The binder, an antibody Fv, covers a surface of helices, strands and loops on a pyridoxamine 5'-phosphate oxidase family protein from Bacillota. All structures and binding changes described here are computational predictions, unconfirmed by measurement.

Target: MLTKKFKETLEYEGSVSLTSWGSDNHPHVTGTWISYLHLTNDERILAPAAGMHYLEEDIKVNDTIYLMLGVREVEGKNGYQGIGFRVSAKAKLISSGPDYAMMKEKYPFLRAVLELTPLEVEQLL

Starting design: VH: QVQLQQSGPRLVRPSQTLSLTCAISGDYDDDVVYEYSWIRQSPSRGLEWLGRTFLNDEQNDDYAVSVKSRITVNPDTSRNQFTLQLNSVTPEDTALYYCARKDYDPAFFSENSEYWGQGTLVTVSS VL: QSALTQPASVSGSPGQSITISCTGTSSDTKFGLHISWYQQHPDKAPKVLLYELINRHSGVSSRFSGSKSGNTASLTISGLQAEDQADYHCSSFAGKDKWVFGGGTKLTVL

Predicted starting complex, target first:
């Protein structure tokens, strides 16, 4: 599901949008950097959470969130100079365990780790 | 608008505890991630980070290995200040001490602002 | 602990460009993401010029710019002026390495 092109994209910097909803009938959008995304061997995506308070409340009701990310440095479809992805994923916040400990060492500012289990990964360009 | 004002003793005897206070003027925003740090400067060591703490939903402390056993950084948001305590000082702790605060965006964790105090020269001598 | 190596001194004439280097260890695979540059005049606190390698702090002249190549970050000062004479420090914030400073570079404007 996480293709060679997706992994190549994570070698460059860009913003990641994260969209959730469920707690108050409004969608909530937050962000992170691509460089904060860490892939696990079992194809999960980890990100540090310093804020993400609305997302935290939303995933208690609806744990599917959507991500959008892209970079100009990677060639996309048909030779286009740029690539983009839409990702849907199951999300949870973890605050203990080996993944938390590893991420806390890298990002001492985090209060939790956002764990994403991809459901669909679509290359848009 | 944000200013850091340092206070504390300028002379401390060996084996005592060095205590410095950094008072902050300006607004506190609970949606911002704050990093509170102490740094010192001496001719022999240059600029040397001593420790920091992050206030986010909880306090997360991190100290330089060289002082880890002797140091505490304590934020006090109710008084808008933070303190340094350095135990069991020796003449090698003689330095110009600075406090600093960095403000970070909680989503991208990008530095928005960085503020330094004026410096306090502390002499450790019998 | 990682060390950041800076030249002890550099000099230049008014109107010229100069570059100050800050070299980290080869084991830092994300070198540059958290490099800051500080200017320090005598008897003054350090003043942040650049953060996250290239970003100028508010009020900092566009004459100051940052770059990297491999494990070396560079501060470039263009259009050198007399008031640029100061000490310059790089710093890095990285996981196990904590917040470390380079040894400093004295810039003399001739």
């Amino acid at each position: 599901m996480l293709t060679k092109k997706f992994k190549e994209t994570l070698e460059y910097e860009g913003s990641v949008s994260l969209t959730s909803w469920g707690s108050d009938n409004h969608p909530h959008v937050t962000g992170t950097w691509i460089s904060y995304l860490h892939l696990t061997n079992d194809e999960r995506i980890l990100a540090p959470a310093a804020g993400m308070h609305y997302l935290e409340e939303d995933i208690k009701v609806n744990d599917t969130i959507y991500l959008m990310l892209g970079v100009r440095e990677v060639e996309g479809k048909n030779g286009y100079q740029g690539i983009g992805f839409r990702v849907s994923a199951k999300a949870k916040l973890i605050s203990s365990g080996p993944d938390y400990a590893m991420m806390k060492e890298k990002y001492p500012f985090l209060r939790a780790v956002l764990e994403l289990t991809p459901l669909e990964v679509e290359q848009l360009l | 608008q944000v200013q850091l004002q340092q206070s504390g003793p300028r002379l401390v005897r060996p084996s005592q505890t060095l205590s410095l206070t950094c008072a902050i003027s300006g607004d506190y925003d609970d949606d911002v991630v704050y990093e509170y740090s102490w740094i010192r400067q001496s001719p022999s060591r240059g600029l040397e980070w001593l420790g920091r703490t992050f206030l986010n939903d909880e306090q997360n402390d991190d100290y330089a290995v060289s002082v880890k056993s002797r140091i505490t950084v304590n934020p006090d948001t109710s008084r808008n200040q933070f303190t340094l305590q350095l135990n069991s000082v020796t003449p090698e702790d003689t330095a110009l001490y600075y406090c600093a605060r960095k403000d970070y965006d909680p989503a991208f964790f990008s530095e928005n602002s960085e503020y330094w105090g004026q410096g306090t020269l502390v002499t450790v001598s019998s | 602990q990682s060390a950041l190596t800076q030249p002890a001194s550099v000099s230049g004439s008014p109107g010229q460009s100069i570059t100050i280097s800050c070299t980290g260890t080869s084991s830092d695979t994300k070198f540059g993401l958290h490099i800051s540059w500080y200017q320090q005049h005598p008897d003054k606190a350090p003043k942040v010029l650049l953060y996250e390698l290239i970003n100028r702090h508010s009020g900092v002249s566009s004459r100051f710019s940052g770059s990297k190549s491999g494990n070396t970050a560079s501060l470039t000062i263009s259009g050198l002026q007399a008031e640029d004479q100061a000490d310059y420090h790089c710093s890095s914030f990285a996981g196990k390495d904590k917040w470390v400073f380079g040894g400093g570079t004295k810039l003399t404007v001739l």

Binder residues carry the prefix H: (heavy chain) or L: (light chain), and unprefixed residues belong to the target. Numbering is sequential along each chain and follows no antibody scheme.

## Trial 1

H:Ser110Phe + L:Gly95Lys replaces a serine hydrogen-bonded to Trp33 and a glycine without stable contacts. With these mutations, the binder is predicted to grip the target far worse than the starting design, which remains the current lead. The variant cannot be placed reliably, so contacts offer no explanation.

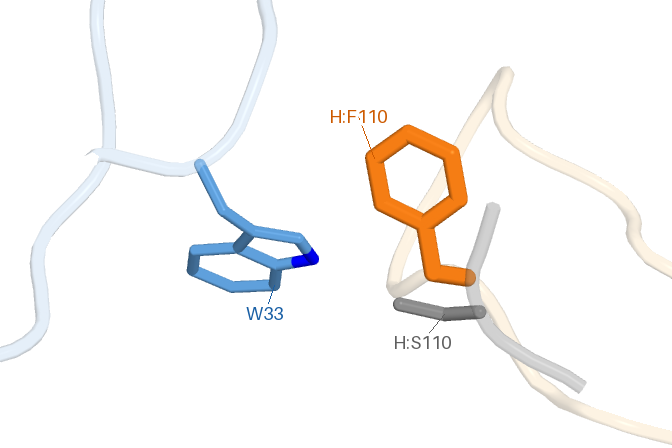
H:Ser110Phe beside Trp33, overlaid on the earlier pose, with the old side chain gray, the new one orange and the target blue. Each close-up shows one of several predicted models, with close polar atoms joined by dashes; only those that persist from model to model count as bonds in the text.

## Trial 2

In H:Ala107Asp + H:Phe109Ala, the original alanine grazes Thr30, Gly31 and Thr32, while the phenylalanine lies against Tyr36 and target Phe109, its backbone bonded to Tyr36. According to the structural model, the pair greatly increases binding and becomes the current lead. H:Asp107 hydrogen-bonds to Thr30, and H:Ala109 keeps the Tyr36 bond and Phe109 contact. H:Arg52 and H:Tyr104 reach Pro108 and Phe109 respectively, although H:Phe108 loses backbone bonds to Trp33 and Tyr36. The new polar contact, reduced bulk or both may seat the CDR-H3 loop better.

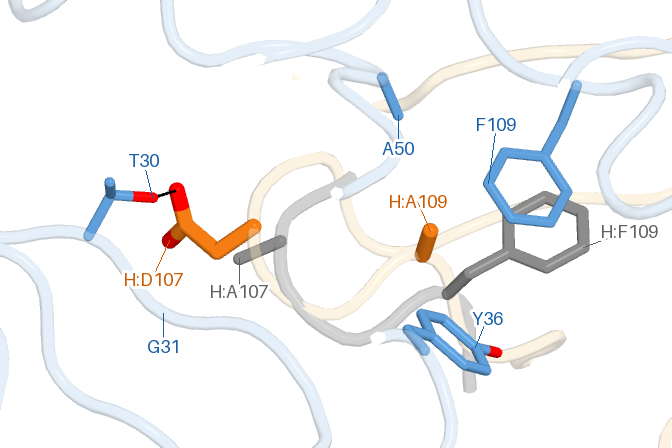
H:Ala107Asp + H:Phe109Ala with Thr30, Gly31, Tyr36 and Phe109.

## Trial 3

H:Phe54Leu + H:Pro106Arg + L:Ala94Gly alters a ring against Pro108 and Phe109, a proline backbone-bonded to Gly51, and an alanine touching Lys106 and Pro108. Predicted affinity goes down, and the variant is dropped. H:Arg106 keeps the bond and rests against Gly51, but H:Leu54 and L:Gly94 lose Pro108. Either the lost packing or the bulky arginine could be responsible.

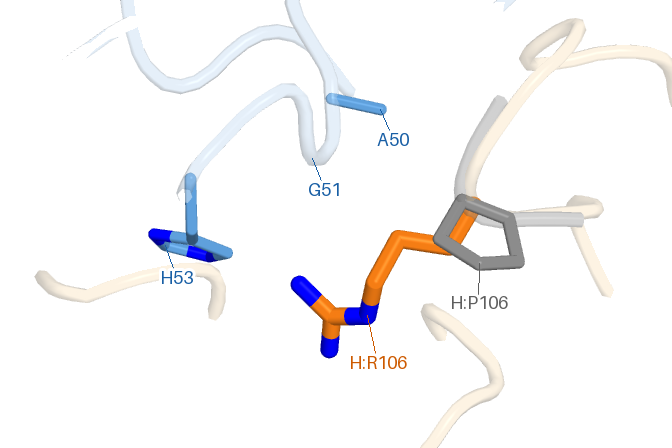
H:Pro106Arg with Ala50, Gly51 and His53.

## Trial 4

H:Pro106Lys + H:Ser110Gly + L:Leu33Tyr changes the same proline, the serine bonded to Trp33, and a leucine brushing Ser35. With these mutations, the binder is expected to grip better and becomes the current lead. H:Lys106 keeps the backbone bond and lies along Ala50 and Gly51. L:Tyr33 meets Tyr12, Glu13 and Ser35, hydrogen-bonding to the Glu13 backbone. H:Asp107 now engages Thr30 and Gly31 through its backbone. These gains plausibly outweigh lost bonds to Trp33 and Tyr36.

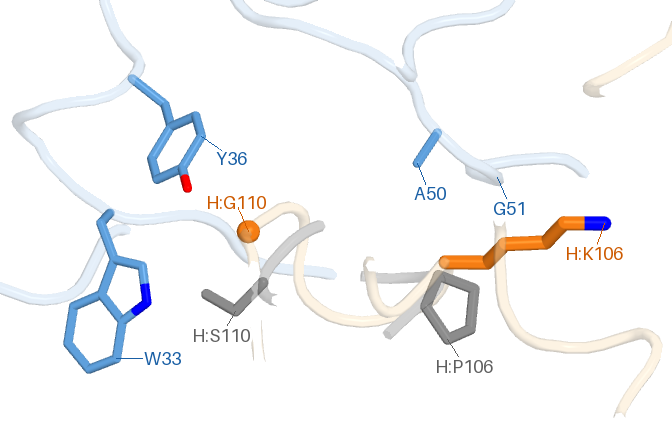
H:Pro106Lys + H:Ser110Gly with Trp33, Tyr36, Ala50 and Gly51.

## Trial 5

H:Asn60Leu + H:Phe108Leu replaces an asparagine touching Lys104 and a ring nestled against Ser15, Gly31, Thr32 and Trp33. In the model, the pair sharply decreases binding and is discarded. H:Leu60 has no lasting contact, H:Leu108 only skims Ala50, and H:Ala109 loses a backbone bond to Gly31. Leucine may be unable to cover the strand surface as a flat ring does.

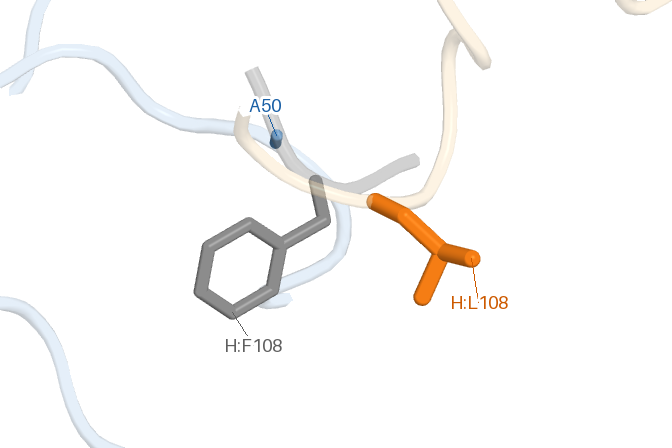
H:Phe108Leu near Ala50, with the old binder overlaid on the new pose.

## Trial 6

H:Arg52Tyr + H:Phe108Arg + L:Tyr33Arg changes the arginine against Pro108, the ring over Gly31 to Trp33, and the tyrosine beside Tyr12, Glu13 and Ser35. Predicted affinity falls steeply, and the current lead stands. No dependable binding geometry emerges, so a penalty for exchanging packed rings for charges is only a conjecture.

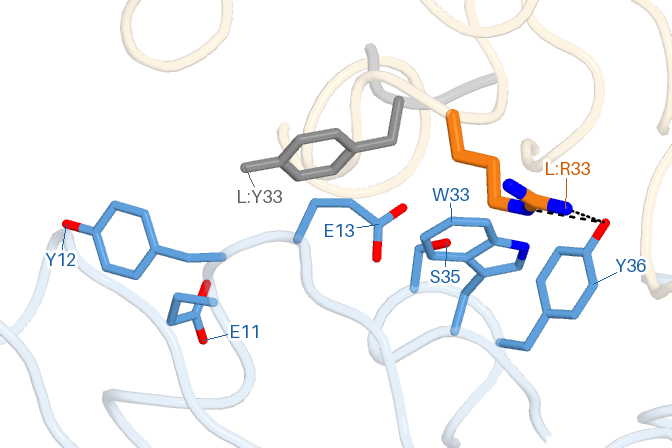
L:Tyr33Arg with Tyr12, Glu13, Ser35 and nearby residues.

## Trial 7

H:Asn56Thr + H:Asp103Gly removes an asparagine that touches Arg111 and bonds to the Ala50 and Phe109 backbones, along with an aspartate lacking stable contacts. With this pair, the binder is predicted to grip better and becomes the current lead. Neither new residue steadily engages the target, so the contacts leave the gain unexplained.

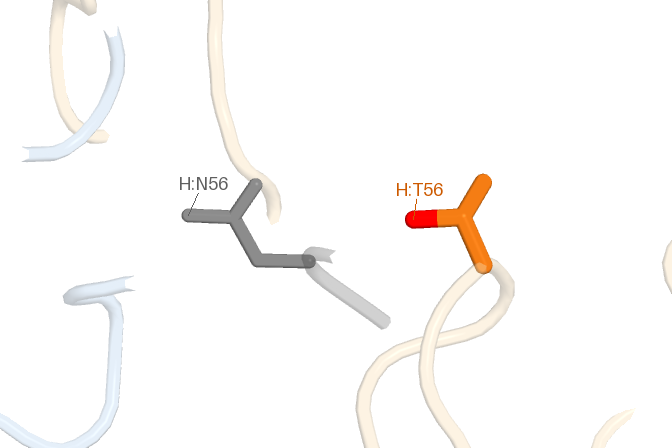
H:Asn56Thr, with the old binder overlaid on the new pose and no target residue close enough to draw.

## Trial 8

H:Phe108Leu + H:Glu111Asp replaces the ring spanning Ser15 and Gly31 to Trp33, and a glutamate whose backbone bonds to Tyr36. According to the model, this greatly decreases binding, and neither mutation is kept. H:Leu108 retains only Gly31, and H:Asp111 grazes Tyr36. H:Ala109 gains contacts with Tyr36 and Phe109, but the loop loses backbone bonds to Gly31 and Thr32. As in trial 5, the ring appears to hold its neighbors against the strand.

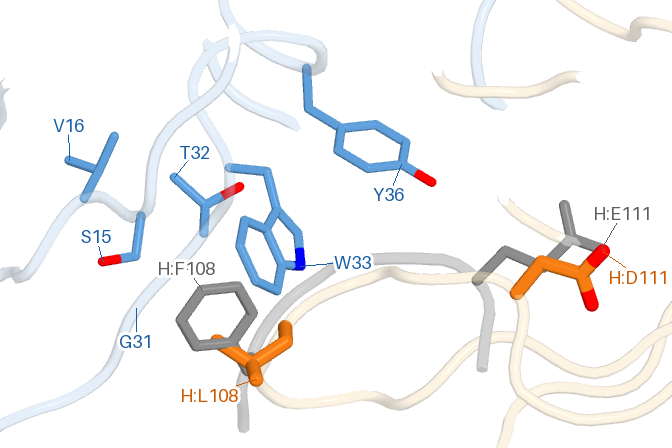
H:Phe108Leu + H:Glu111Asp with Ser15, Gly31, Thr32, Trp33 and Tyr36.

## Trial 9

H:Phe54Val + L:Phe93Met exchanges rings that touch Pro108 and, for H:Phe54, also Phe109. Predicted affinity stays about the same, leaving the current lead in place. H:Val54 keeps Pro108 and L:Met93 disengages, while H:Thr56 reaches Phe109 and Arg111, perhaps compensating.

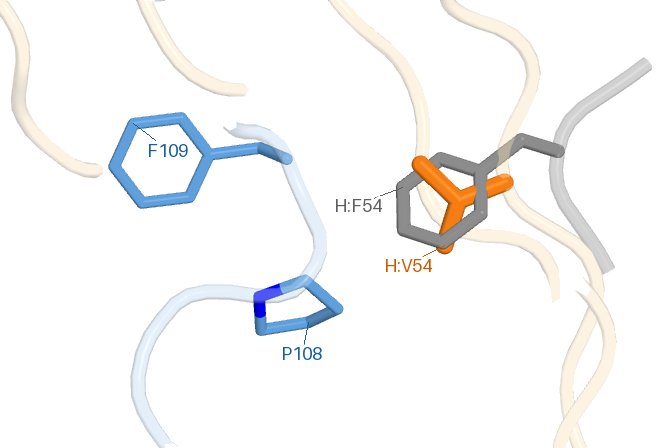
H:Phe54Val with Pro108 and Phe109.

## Trial 10

L:Tyr33His + L:Phe93Ser alters the tyrosine against Tyr12, Glu13 and Ser35 and the phenylalanine against Pro108. With both, the binder is expected to grip about as well, and the current lead stays. L:Ser93 only brushes Lys106. L:His33 preserves the packing and bonds to the backbone of Glu11 instead of Glu13, suggesting that either polar ring suits this site.

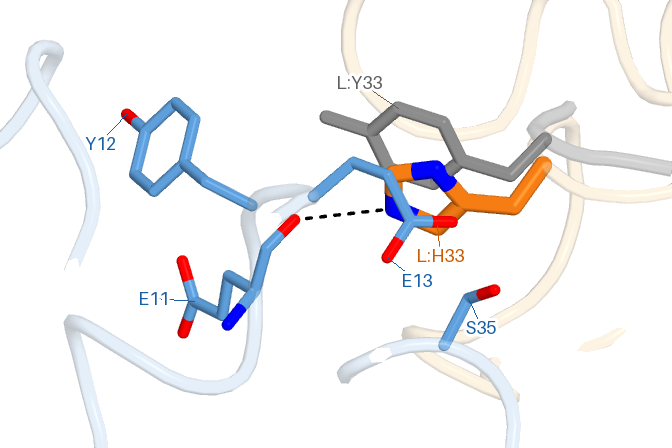
L:Tyr33His with Glu11, Tyr12, Glu13 and Ser35.

## Trial 11

H:Glu111Leu + L:Thr29Val changes the glutamate bonded to Tyr36 and a threonine skimming Glu11. In the model, the pair leaves binding essentially unaffected and is not adopted. L:Val29 settles against Glu11, while L:Lys30 loses its bond to Ile34. The Tyr36 bond survives, presumably because it uses the binder's backbone.

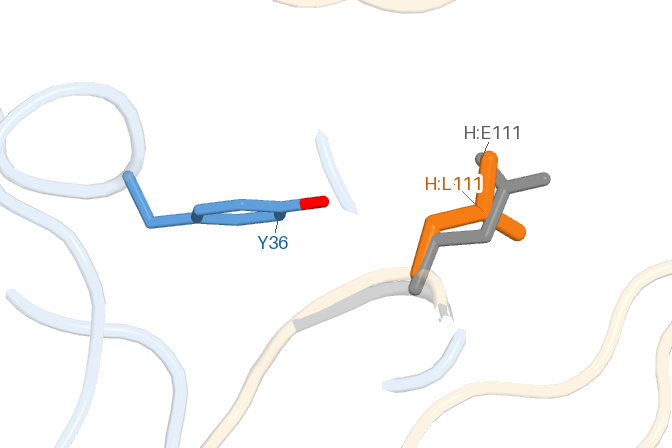
H:Glu111Leu beside Tyr36.

## Trial 12

H:Phe108Val + L:Lys30Leu replaces the ring over Gly31 to Trp33 and a lysine that touches Ser35 and bonds to the Leu10, Ile34 and Leu37 backbones. Predicted affinity drops sharply, and the variant is set aside. H:Val108 contacts Thr32 and Trp33 but loses Ser15 and Gly31, and H:Ala109 loses its strand bonds. L:Leu30 meets Glu11, Tyr12 and Ser35, but its side chain cannot donate hydrogen bonds. Both mutations may contribute.

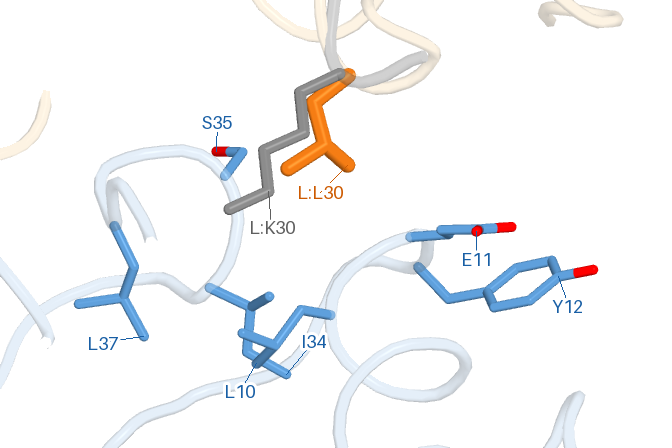
L:Lys30Leu with Leu10, Glu11, Tyr12, Ile34, Ser35 and Leu37.

## Trial 13

H:Lys106Pro + L:Phe93Ser changes the lysine along Ala50 and Gly51 and the ring against Pro108. According to the model, this decreases binding, so the current lead holds. H:Pro106 retains only the Gly51 backbone bond, L:Ser93 grazes target Lys106, and H:Asn60 leaves Lys104. Since trial 10 tolerates L:Phe93Ser, losing the packing of H:Lys106 is the likelier cause.

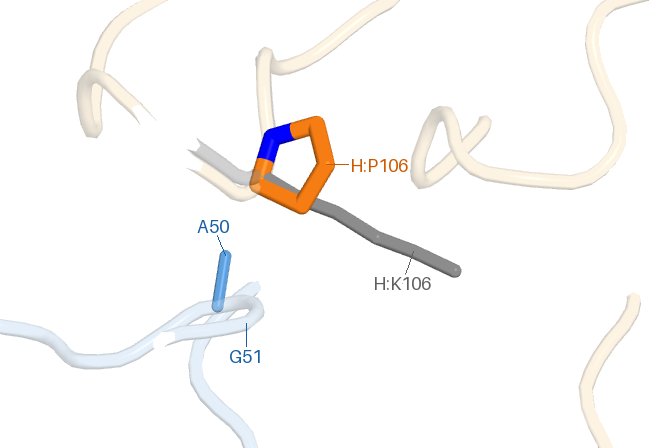
H:Lys106Pro with Ala50 and Gly51.

## Trial 14

H:Phe54Leu + H:Ala109Val alters the ring against Pro108 and Phe109 and an alanine backbone-bonded to Gly31 and Thr32. With this pair, the predicted grip is about the same, and the current lead is retained. Those contacts persist, and H:Val109 adds packing against Thr32, Pro48 and Phe109. There seems to be room for valine, without evident benefit.

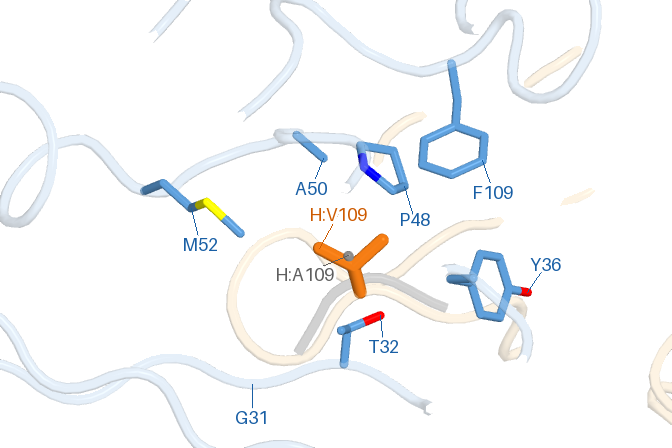
H:Ala109Val with Gly31, Thr32, Pro48, Phe109 and nearby residues.

## Trial 15

L:Phe93Ser + L:Ala94Gly shrinks the phenylalanine touching Pro108 and an alanine now lacking stable contacts. In the model, the pair increases binding and becomes the current lead. L:Ser93 has no steady partner and L:Gly94 only skims Glu105 and Lys106, so contacts do not explain the gain. A more flexible CDR-L3 loop is one possibility.

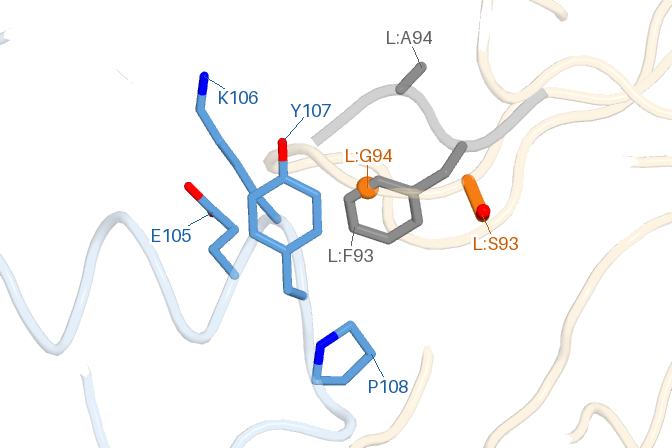
L:Phe93Ser + L:Ala94Gly with Glu105, Lys106, Tyr107 and Pro108.

## Trial 16

H:Gly110Ala + L:Asp28Glu enlarges a glycine brushing Trp33 and Tyr36 and an aspartate grazing Lys106. Predicted affinity is essentially unchanged, and neither is carried forward. H:Ala110 rests against Tyr36, while L:Glu28 makes no lasting contact. A methyl group apparently fits beside the target's ring.

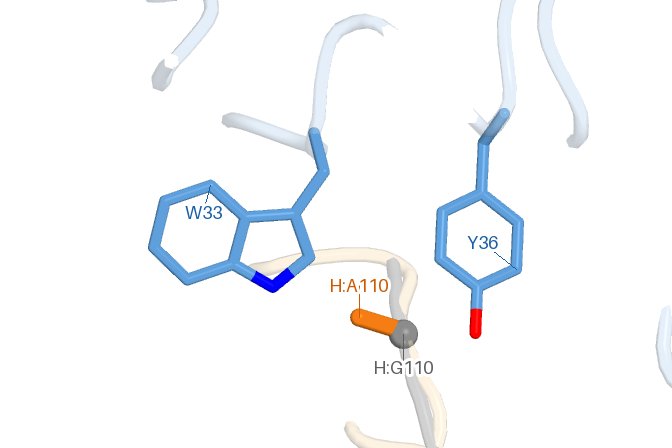
H:Gly110Ala with Trp33 and Tyr36.

## Trial 17

H:Arg52Thr + H:Gly110Pro + L:Glu52Thr replaces the arginine against Pro108, the glycine near Trp33 and Tyr36, and a glutamate hydrogen-bonded to Tyr36. With these mutations, the binder is predicted to grip far worse, and the current lead stands. Both threonines disengage, H:Pro110 just reaches Tyr36, and CDR-H3 loses backbone bonds to Gly31 and Thr32, although L:Lys98 gains Pro108. Proline may distort the loop, but its effect is not isolated.

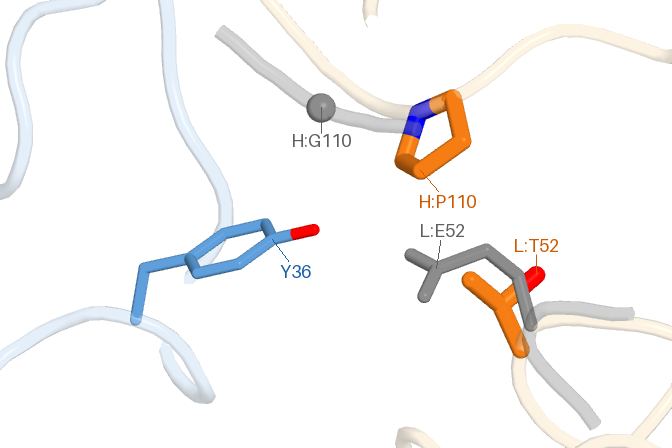
H:Gly110Pro + L:Glu52Thr near Tyr36, with the old binder overlaid on the new pose.

## What the predictions favor

The best design comes from trial 15 and also carries the mutations of trials 2, 4 and 7. Its interface is modelled with confidence, and its predicted binding is far better than that of the starting design.

Final design: VH: QVQLQQSGPRLVRPSQTLSLTCAISGDYDDDVVYEYSWIRQSPSRGLEWLGRTFLTDEQNDDYAVSVKSRITVNPDTSRNQFTLQLNSVTPEDTALYYCARKGYDKDFAGENSEYWGQGTLVTVSS VL: QSALTQPASVSGSPGQSITISCTGTSSDTKFGYHISWYQQHPDKAPKVLLYELINRHSGVSSRFSGSKSGNTASLTISGLQAEDQADYHCSSSGGKDKWVFGGGTKLTVL

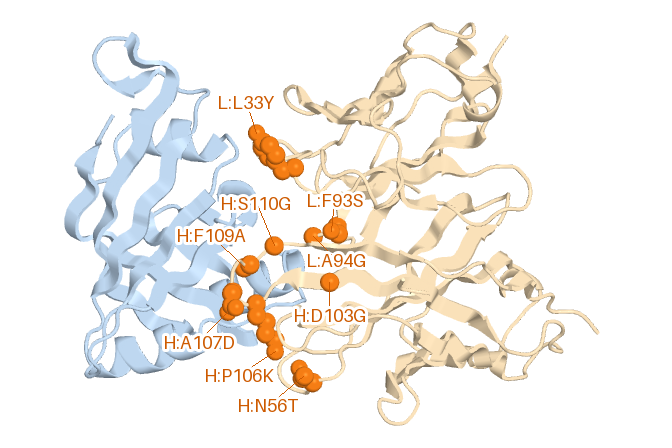
The final complex, with the target pale blue, the binder pale orange and side chains that differ from the start as orange spheres.

The predictions favor a CDR-H3 backbone hydrogen-bonded along Thr30 to Thr32, with H:Phe108 covering Ser15 and Gly31 to Trp33. Around that ring, they favor H:Lys106 against Ala50 and Gly51, H:Asp107 beside Thr30, alanine or valine at H:109, and glycine or alanine at H:110. Each of these preferences is inferred from combined mutations.

On one flank, the favored designs offer a polar ring at L:33 and a hydrogen-bond donor at L:Lys30, with L:His34 and L:Glu52 bonding to Ser35 and Tyr36 respectively. On the other, H:Arg52, H:Tyr104 and a hydrophobic residue at H:54 cover Pro108 and Phe109, while L:93 and L:94 do better made small together.

The changes to avoid are those seen in the poorer variants: arginine or proline at H:106, phenylalanine or proline at H:110, and above all replacement of H:Phe108, which accompanies a large predicted loss of binding every time it is tried.